# Minibinder mutations against a Blastocystis PRELI/MSF1 domain-containing protein

Target, a PRELI/MSF1 domain-containing protein from Blastocystis: MKDSEFVHEYDGDWRHVTTSFWKKYWHPMCSQSRALVLSRSIDSEGRLVTKRLHVIYQDIPAFVKAIIGDVVTYAGEESIVDPKTQTLTLRTKNLSLNCFATVDELCVYKPSATDPSKTEYSKKLNVQGGLSGLLNLKLENWFISTDNQNRSKGINVMNEILGDFSRAFIPLNPSTN

Starting binder: DIKEQIKFAKKIIRELVEEYFSIPDSDKKEKRKILKEIRKLVEILNDLQLEYSDNGGGEFIDVEDIIRLFKKLFK

Structure prediction before any mutation:
Amino acid sequence: MKDSEFVHEYDGDWRHVTTSFWKKYWHPMCSQSRALVLSRSIDSEGRLVTKRLHVIYQDIPAFVKAIIGDVVTYAGEESIVDPKTQTLTLRTKNLSLNCFATVDELCVYKPSATDPSKTEYSKKLNVQGGLSGLLNLKLENWFISTDNQNRSKGINVMNEILGDFSRAFIPLNPSTN
Amino acid sequence: DIKEQIKFAKKIIRELVEEYFSIPDSDKKEKRKILKEIRKLVEILNDLQLEYSDNGGGEFIDVEDIIRLFKKLFK
Repeated sequence: MKDSEFVHEYDGDWRHVTTSFWKKYWHPMCSQSRALVLSRSIDSEGRLVTKRLHVIYQDIPAFVKAIIGDVVTYAGEESIVDPKTQTLTLRTKNLSLNCFATVDELCVYKPSATDPSKTEYSKKLNVQGGLSGLLNLKLENWFISTDNQNRSKGINVMNEILGDFSRAFIPLNPSTN
Repeated sequence: DIKEQIKFAKKIIRELVEEYFSIPDSDKKEKRKILKEIRKLVEILNDLQLEYSDNGGGEFIDVEDIIRLFKKLFK
């Protein structure tokens, strides 16, 4: 079993970030994956609940590819925007390769504790391999390494989205000018 | 119509994802069967969304929908 944690601070308040981040998977730089919205509604507690299916065209390790082939992989996601707690939470779990490893991801966006004009993003990744010995270690390490490699791309895409929204933001912030 | 077909396809995919996670990992054959069904429906959904987009709908529906829901959420 392997755990990974990652923290980043975005230059935008929590409301701006949470209304902007939904364009991340429509961005041209994310052409190797898609996020299909399956349902979206406001629940009885006043929270926005979204369920998505992530469709991932990313390469898989050669030793796994030899077993299952070149396939599109899937992950299920549930996200909750809670305006009372100012928290966006995303929980993602893999469907593909589930017999080899369980990958459980928790992402949280909340106001920065030190600067409320900024947003703290945290990601916790848990990888539980279902193989044995060296192969299990290689599989778990591959998931962690792949997540690390994709971090800067995700940050760059998000920063670009935040820049565009601050110049042409639709009024959830009805400021003058 | 196409909007109702898109809505129905999304509902079935959601139910299949739930079923997938309800099946023990030891039942690889059943899990692979459900993944194949999900894959087929994703292809159908993609085709429907392209057809809807050709009539000016697709991607703009998701953007307009999230903006509307955030306005309700934040009042």

All structures and binding outcomes here are predictions, unsupported by any affinity measurement.

## Binder helices along the target's strands

The first mutant carried phenylalanine in place of the binder's Asn46, glutamate in place of Ile61 and tyrosine in place of Ile67. It ranked far worse than the starting design and could not be placed reliably on the target. Asn46 had grazed target Arg34 and Leu36, Ile67 had met target Ile170, and Ile61 had no lasting partner, so the contacts identified no single cause.

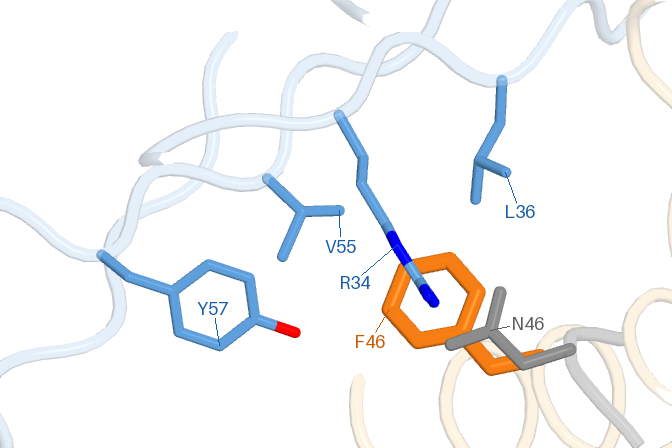
Phenylalanine in place of Asn46 near target Arg34 and Leu36, with the old side chain gray, the new one orange and target residues blue. In every panel, a dashed line is a polar contact in that particular model; a bond that most other predictions lack is treated as absent in the text.

Glutamate in place of Arg14, phenylalanine in place of Tyr20 and aspartate in place of Asn46 were together predicted to boost binding. On helix 1, Arg14 had donated a hydrogen bond to the backbone of target Leu38 but lay against the like-charged Lys51. Glu14 instead formed a salt bridge with that lysine and a hydrogen bond to target Ser39. Asp46, on helix 2, paired with target Arg34, while Phe20 still covered target Leu95 and Asn98 without tyrosine's hydrogen bond. Better charge matching plausibly contributed, and this mutant became the parent sequence.

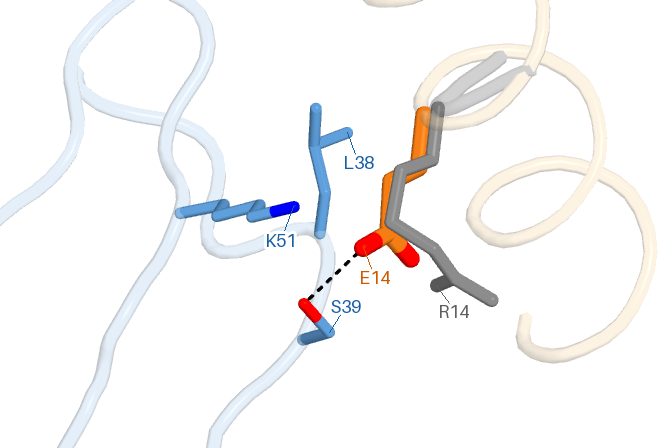
Glutamate in place of Arg14 beside target Leu38, Ser39 and Lys51.

With asparagine in place of Phe20, glutamate in place of Leu45 and leucine in place of Val63, the modelled interface deteriorated severely, leaving no dependable binding mode. Phe20 and Leu45 had rested on target Leu95 and Leu36, respectively, and Val63 on target Lys23. Polar side chains probably suited those leucines poorly.

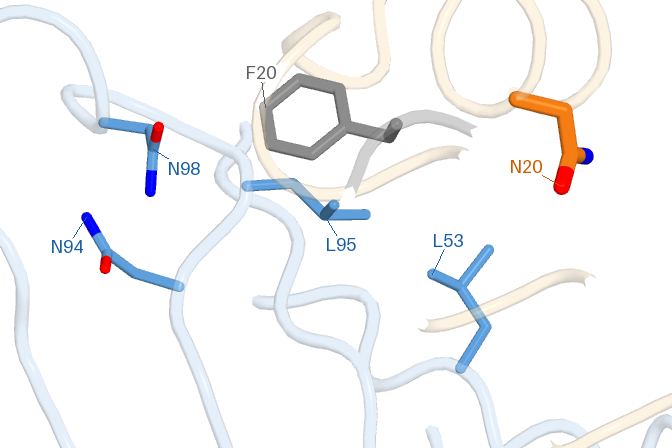
Asparagine in place of Phe20, overlaid on the parent's pose near target Leu95 and Asn98.

A mutant with lysine in place of both Arg32 and Arg39, and methionine in place of Phe70, outperformed the parent sequence in silico and replaced it. Lys32 settled more firmly against target Cys99, and Lys39 preserved the salt bridge to target Asp70 and the contact with Tyr74. On helix 3, Met70 retained target Thr18, Thr19 and Val81 but released Leu48. A flexible chain may have fitted there more easily than a ring, although no mutation was tested alone.

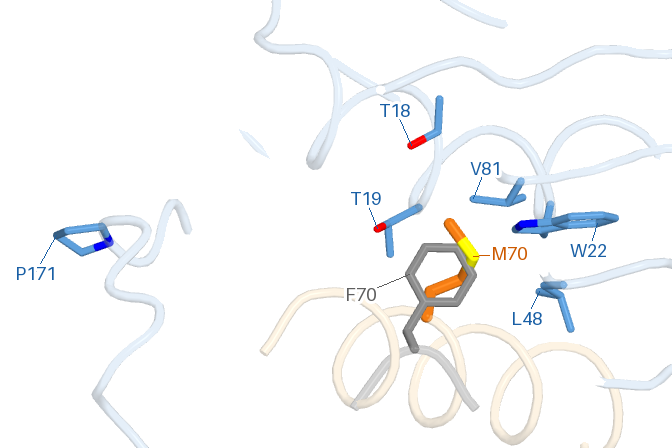
Methionine in place of Phe70 among target Thr18, Thr19, Leu48 and Val81.

Tyrosine in place of Glu14, valine in place of Leu35 and tryptophan in place of Phe74 ranked worse. Tyr14 stayed against target Ser39 and Lys51 but formed neither the hydrogen bond nor the salt bridge. The shorter Val35 no longer reached target Tyr74. Trp74, despite its size, lost target Val81 and the backbone hydrogen bond to Arg15, so each mutation gave something up.

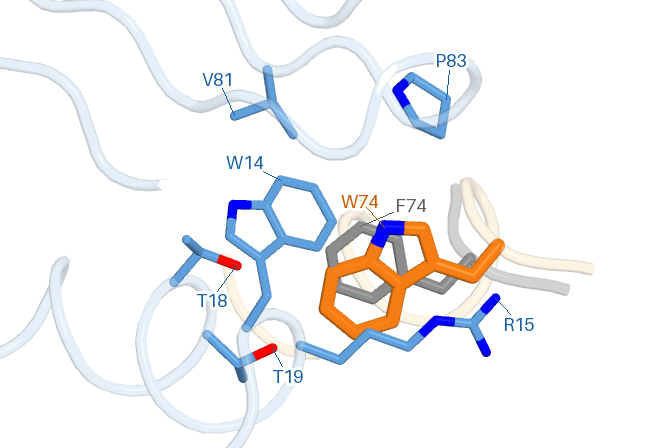
Tryptophan in place of Phe74 near target Trp14, Arg15 and Val81.

## The surface around target Leu38 and Leu95

The combination of methionine in place of Lys10, proline in place of Phe20 and asparagine in place of Asp62 was predicted to diminish binding greatly. No trustworthy pose emerged. Methionine could not reproduce the side-chain hydrogen bond from Lys10 to the backbone of target Val37, and asparagine lacked the charge that had paired with target Arg40. Proline removed the ring covering target Leu95 and may also have distorted helix 1.

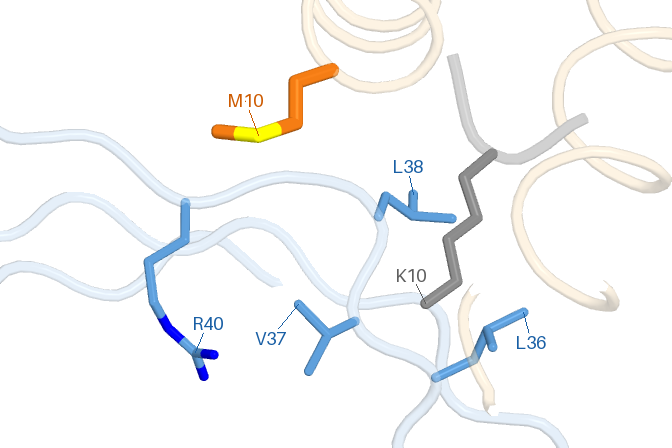
Methionine in place of Lys10, overlaid on the parent's pose near target Val37 and Leu38.

Threonine in place of Leu35, glutamate in place of Ile38 and valine in place of Phe60 underperformed by a wide margin in silico, with the binder's position left uncertain. Leu35 had spanned target Tyr74 and Leu95, Ile38 had brushed target Leu53 and Leu95, and Phe60 had skimmed target Trp26. Introducing polarity and charge beside the leucines was probably costly, and the binder's own core may have suffered.

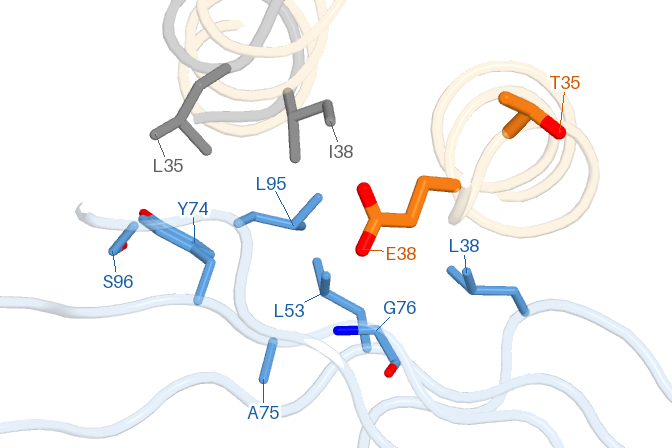
Glutamate in place of Ile38 and threonine in place of Leu35, overlaid on the parent's pose near target Leu53, Tyr74 and Leu95.

The modelled interface deteriorated with methionine in place of Phe20, threonine in place of Leu45 and valine in place of Leu73. Met20 kept target Leu95 but lost Asn98, suggesting that a broad ring covered this patch better. Thr45 still met target Leu36, while Val73 exchanged target Val81 for Ile42 and Leu48. The binder's Ile67 and Met70 also withdrew from target Thr19.

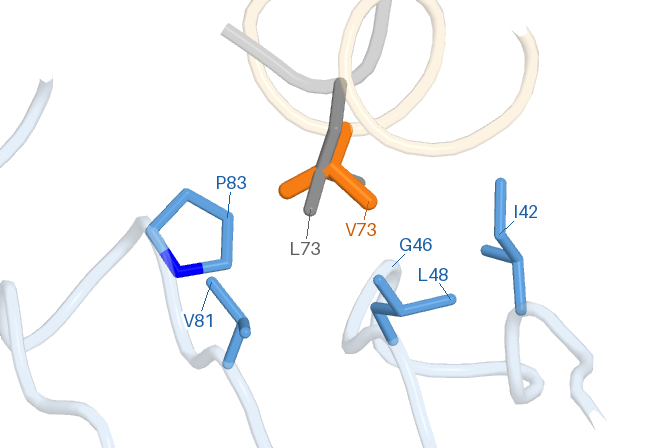
Valine in place of Leu73 among target Ile42, Leu48, Val81 and Pro83.

Methionine in place of Phe20, this time with arginine in place of Lys39 and leucine in place of Val42, ranked far worse. Met20 again lost target Asn98, but Arg39 maintained the salt bridge to target Asp70, and Leu42 made fuller contact with target Leu53 and Tyr74. These contacts did not explain so large a decline.

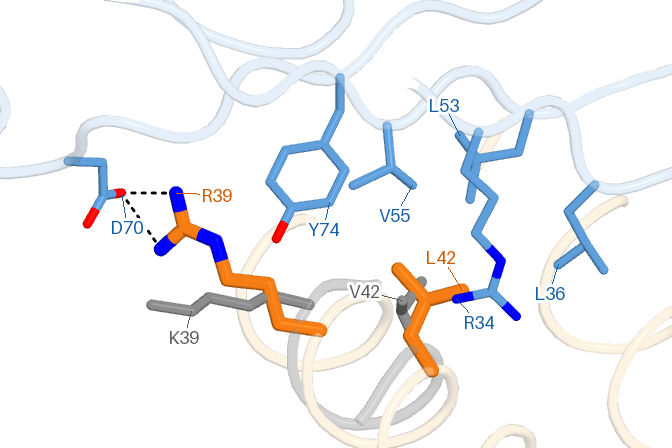
Leucine in place of Val42 and arginine in place of Lys39 near target Leu53, Asp70 and Tyr74.

## The target's helical face and neighbouring strands

Arginine in place of Glu59, glutamine in place of Val63 and tyrosine in place of Ile67 left the ranking essentially unchanged, and the parent sequence was retained. Arg59 lost target Trp26, Gln63 only grazed it, and Tyr67 had a looser hold on target Thr19 and Lys23. This stretch of helix 3 appeared tolerant, though new contacts from the binder's Leu69 and Lys72 to target Ile42 may have compensated.

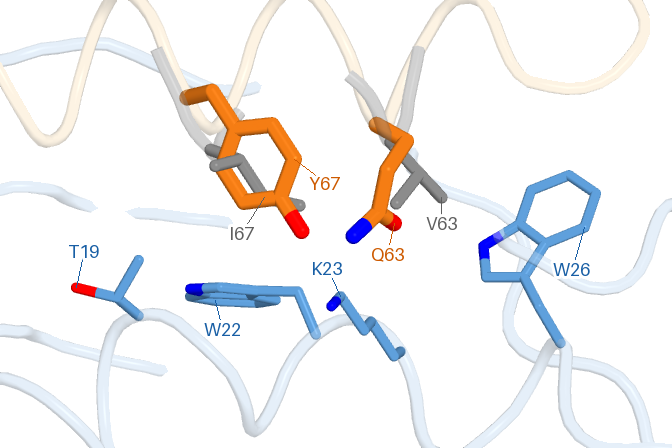
Glutamine in place of Val63 and tyrosine in place of Ile67 facing target Thr19, Lys23 and Trp26.

A mutant bearing methionine in place of Glu18, aspartate in place of Leu45 and isoleucine in place of Met70 was predicted to diminish binding. Met18 forfeited a salt bridge to target Lys51, whereas Asp45 traded nonpolar contact with target Leu36 for a salt bridge to Arg34. Ile70 gained target Trp22 and Leu48 but lost Thr18, and the binder's Leu73 left target Val81 and Pro83. The gains apparently did not offset the losses.

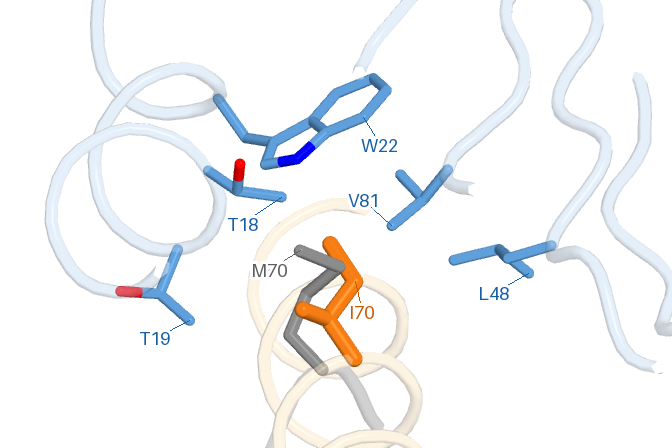
Isoleucine in place of Met70 among target Thr18, Thr19, Trp22 and Leu48.

With lysine in place of Phe21, proline in place of Asp25 and arginine in place of Lys39, the mutant ranked far worse. The binder shifted, and none of the new residues engaged the target consistently. Phe21 had lain across target Lys93, Asn94 and Leu95, while Asp25, in a loop, had been peripheral. Arginine at 39 had reached target Asp70 in earlier designs, so the lost ring or the stiffened loop seemed a likelier cause of the shift.

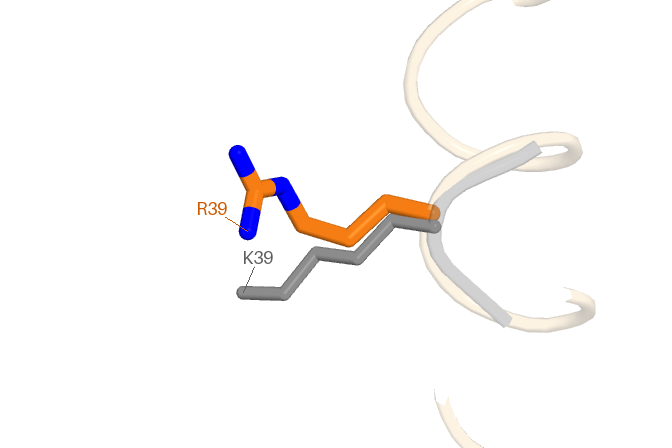
Arginine in place of Lys39, with the old binder overlaid on the new pose and no target residue near enough to draw.

Arginine in place of Asp46, valine in place of Ile66 and phenylalanine in place of Lys75 performed about as well in silico as the parent sequence, which was kept. Arg46 gave up the salt bridge to target Arg34, suggesting that this pair was dispensable. Val66 preserved the contacts with target Trp22 and Arg40, and position 75 remained unengaged.

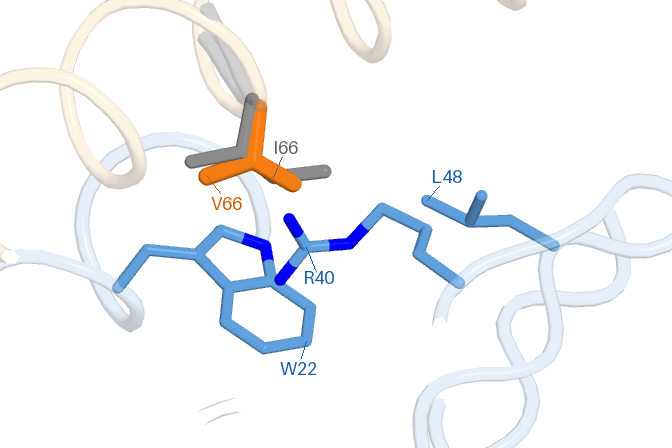
Valine in place of Ile66 beside target Trp22 and Arg40.

## Helix 3 near target Trp14, Arg40 and Pro83

Given tyrosine in place of Gln49, arginine in place of Glu59 and leucine in place of Phe74, the modelled interface improved, and the mutant became the parent sequence. Neither Tyr49 nor Arg59 held on to the target. Leu74 kept target Trp14 and Arg15, including the backbone hydrogen bond, and exchanged Val81 for Pro83. The binder's Asp65 also gained a salt bridge to target Arg40. A smaller residue at 74 may have let the helix seat better, consistent with the earlier tryptophan result, but its effect was not isolated.

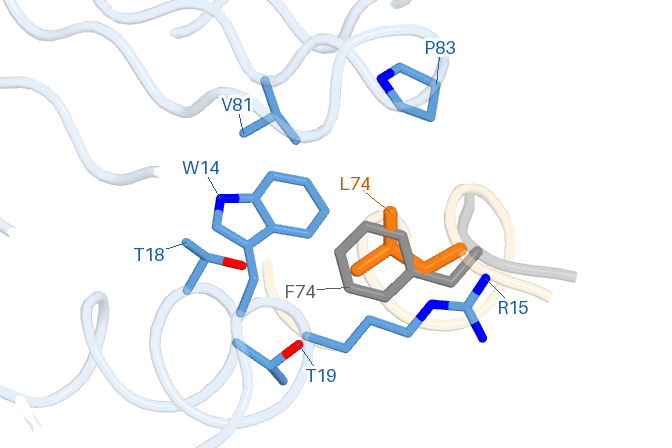
Leucine in place of Phe74 near target Trp14, Arg15 and Pro83.

Aspartate in place of Gly57, with tyrosine in place of both Ile67 and Leu73, underperformed in silico. Asp57 only skimmed target Trp26, while Tyr67 added target Thr19 and Phe165. Tyr73 added target Ile42 and Leu48 and hydrogen-bonded to the backbone of Gly46 and Leu48. However, the binder's Asp65 lost target Arg40 and its Val63 lost target Trp22, so the larger rings may have unsettled the helix.

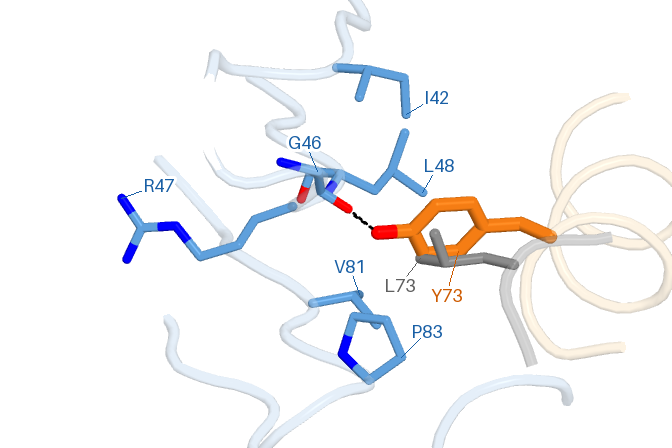
Tyrosine in place of Leu73 among target Ile42, Gly46, Leu48 and Pro83.

Aspartate in place of both Ile66 and Leu69, with tyrosine in place of Ile67, ranked worse. Asp66 formed a salt bridge with target Arg40, but Asp65 lost its own. Asp69 lay against that arginine without pairing, and Tyr67 moved from target Lys23 to Thr19. Asp66 also lost target Val37 and put a charge against Trp22, where isoleucine or valine was probably better suited.

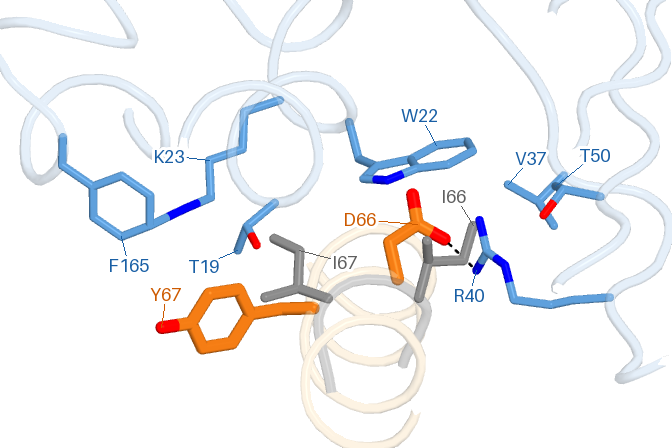
Aspartate in place of Ile66 and tyrosine in place of Ile67 near target Thr19, Trp22 and Arg40.

Tyrosine in place of both Ile67 and Leu73, now with valine in place of Met70, was predicted to diminish binding. Tyr67 added target Thr19, and Tyr73 again bonded to the backbone of target Gly46. Val70 gained target Trp22 but lost Thr19, Leu48 and Val81. Together with the isoleucine mutant, this suggested that position 70 preferred a long, unbranched chain.

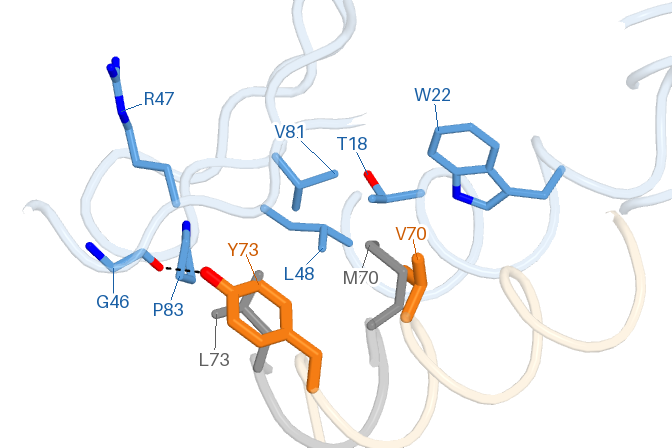
Tyrosine in place of Leu73 and valine in place of Met70 near target Thr18, Trp22, Gly46 and Leu48.

Phenylalanine in place of Lys28, with aspartate in place of both Gly57 and Ile66, ranked worse. Phe28 kept target Cys99, and Asp57 only brushed target Trp26. Asp66 again paired with target Arg40 at the expense of Val37, and the binder's Met70 lost target Leu48. The salt bridge seemed not to repay placing a charge against target Trp22.

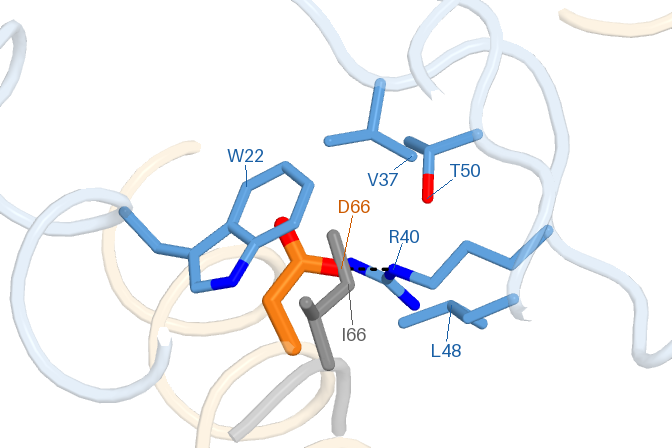
Aspartate in place of Ile66 among target Trp22, Val37 and Arg40.

## The complete interface

The best design was the parent sequence that acquired Tyr49, Arg59 and Leu74, having inherited Glu14, Phe20, Lys32, Lys39, Asp46 and Met70. It ranked far better than the starting design, and its interface was predicted with confidence.

Best binder: DIKEQIKFAKKIIEELVEEFFSIPDSDKKEKKKILKEIKKLVEILDDLYLEYSDNGGGRFIDVEDIIRLMKKLLK

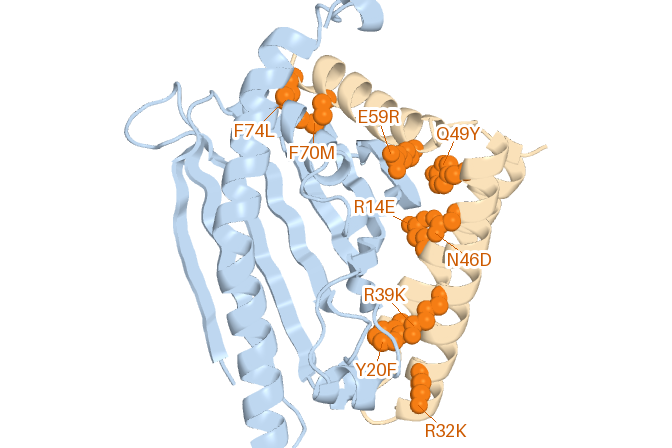
The whole complex, with the target pale blue, the binder pale orange and side chains that differ from the start as orange spheres.

Mutations were always combined, so preferences at single positions remained inferences. The predictions favored aromatic rings at binder positions 20 and 21 and leucine at 35, all gathered around target Leu95. They also favored glutamates at 14 and 18 facing target Lys51, lysine at 10 bonding to the target's backbone, and lysine at 39 facing target Asp70.

On helix 3, the models preferred a compact aliphatic residue at 66, methionine at 70 and leucines at 73 and 74, covering the target surface from Trp22 to Trp14 and Pro83, with Asp65 pairing with target Arg40. Binder positions 46, 59 and 75 appeared tolerant. The predictions disfavored polar replacements against the target's leucines, aspartate at 66, β-branched residues at 70 and bulky rings such as Tyr73 or Trp74, even where these added contacts.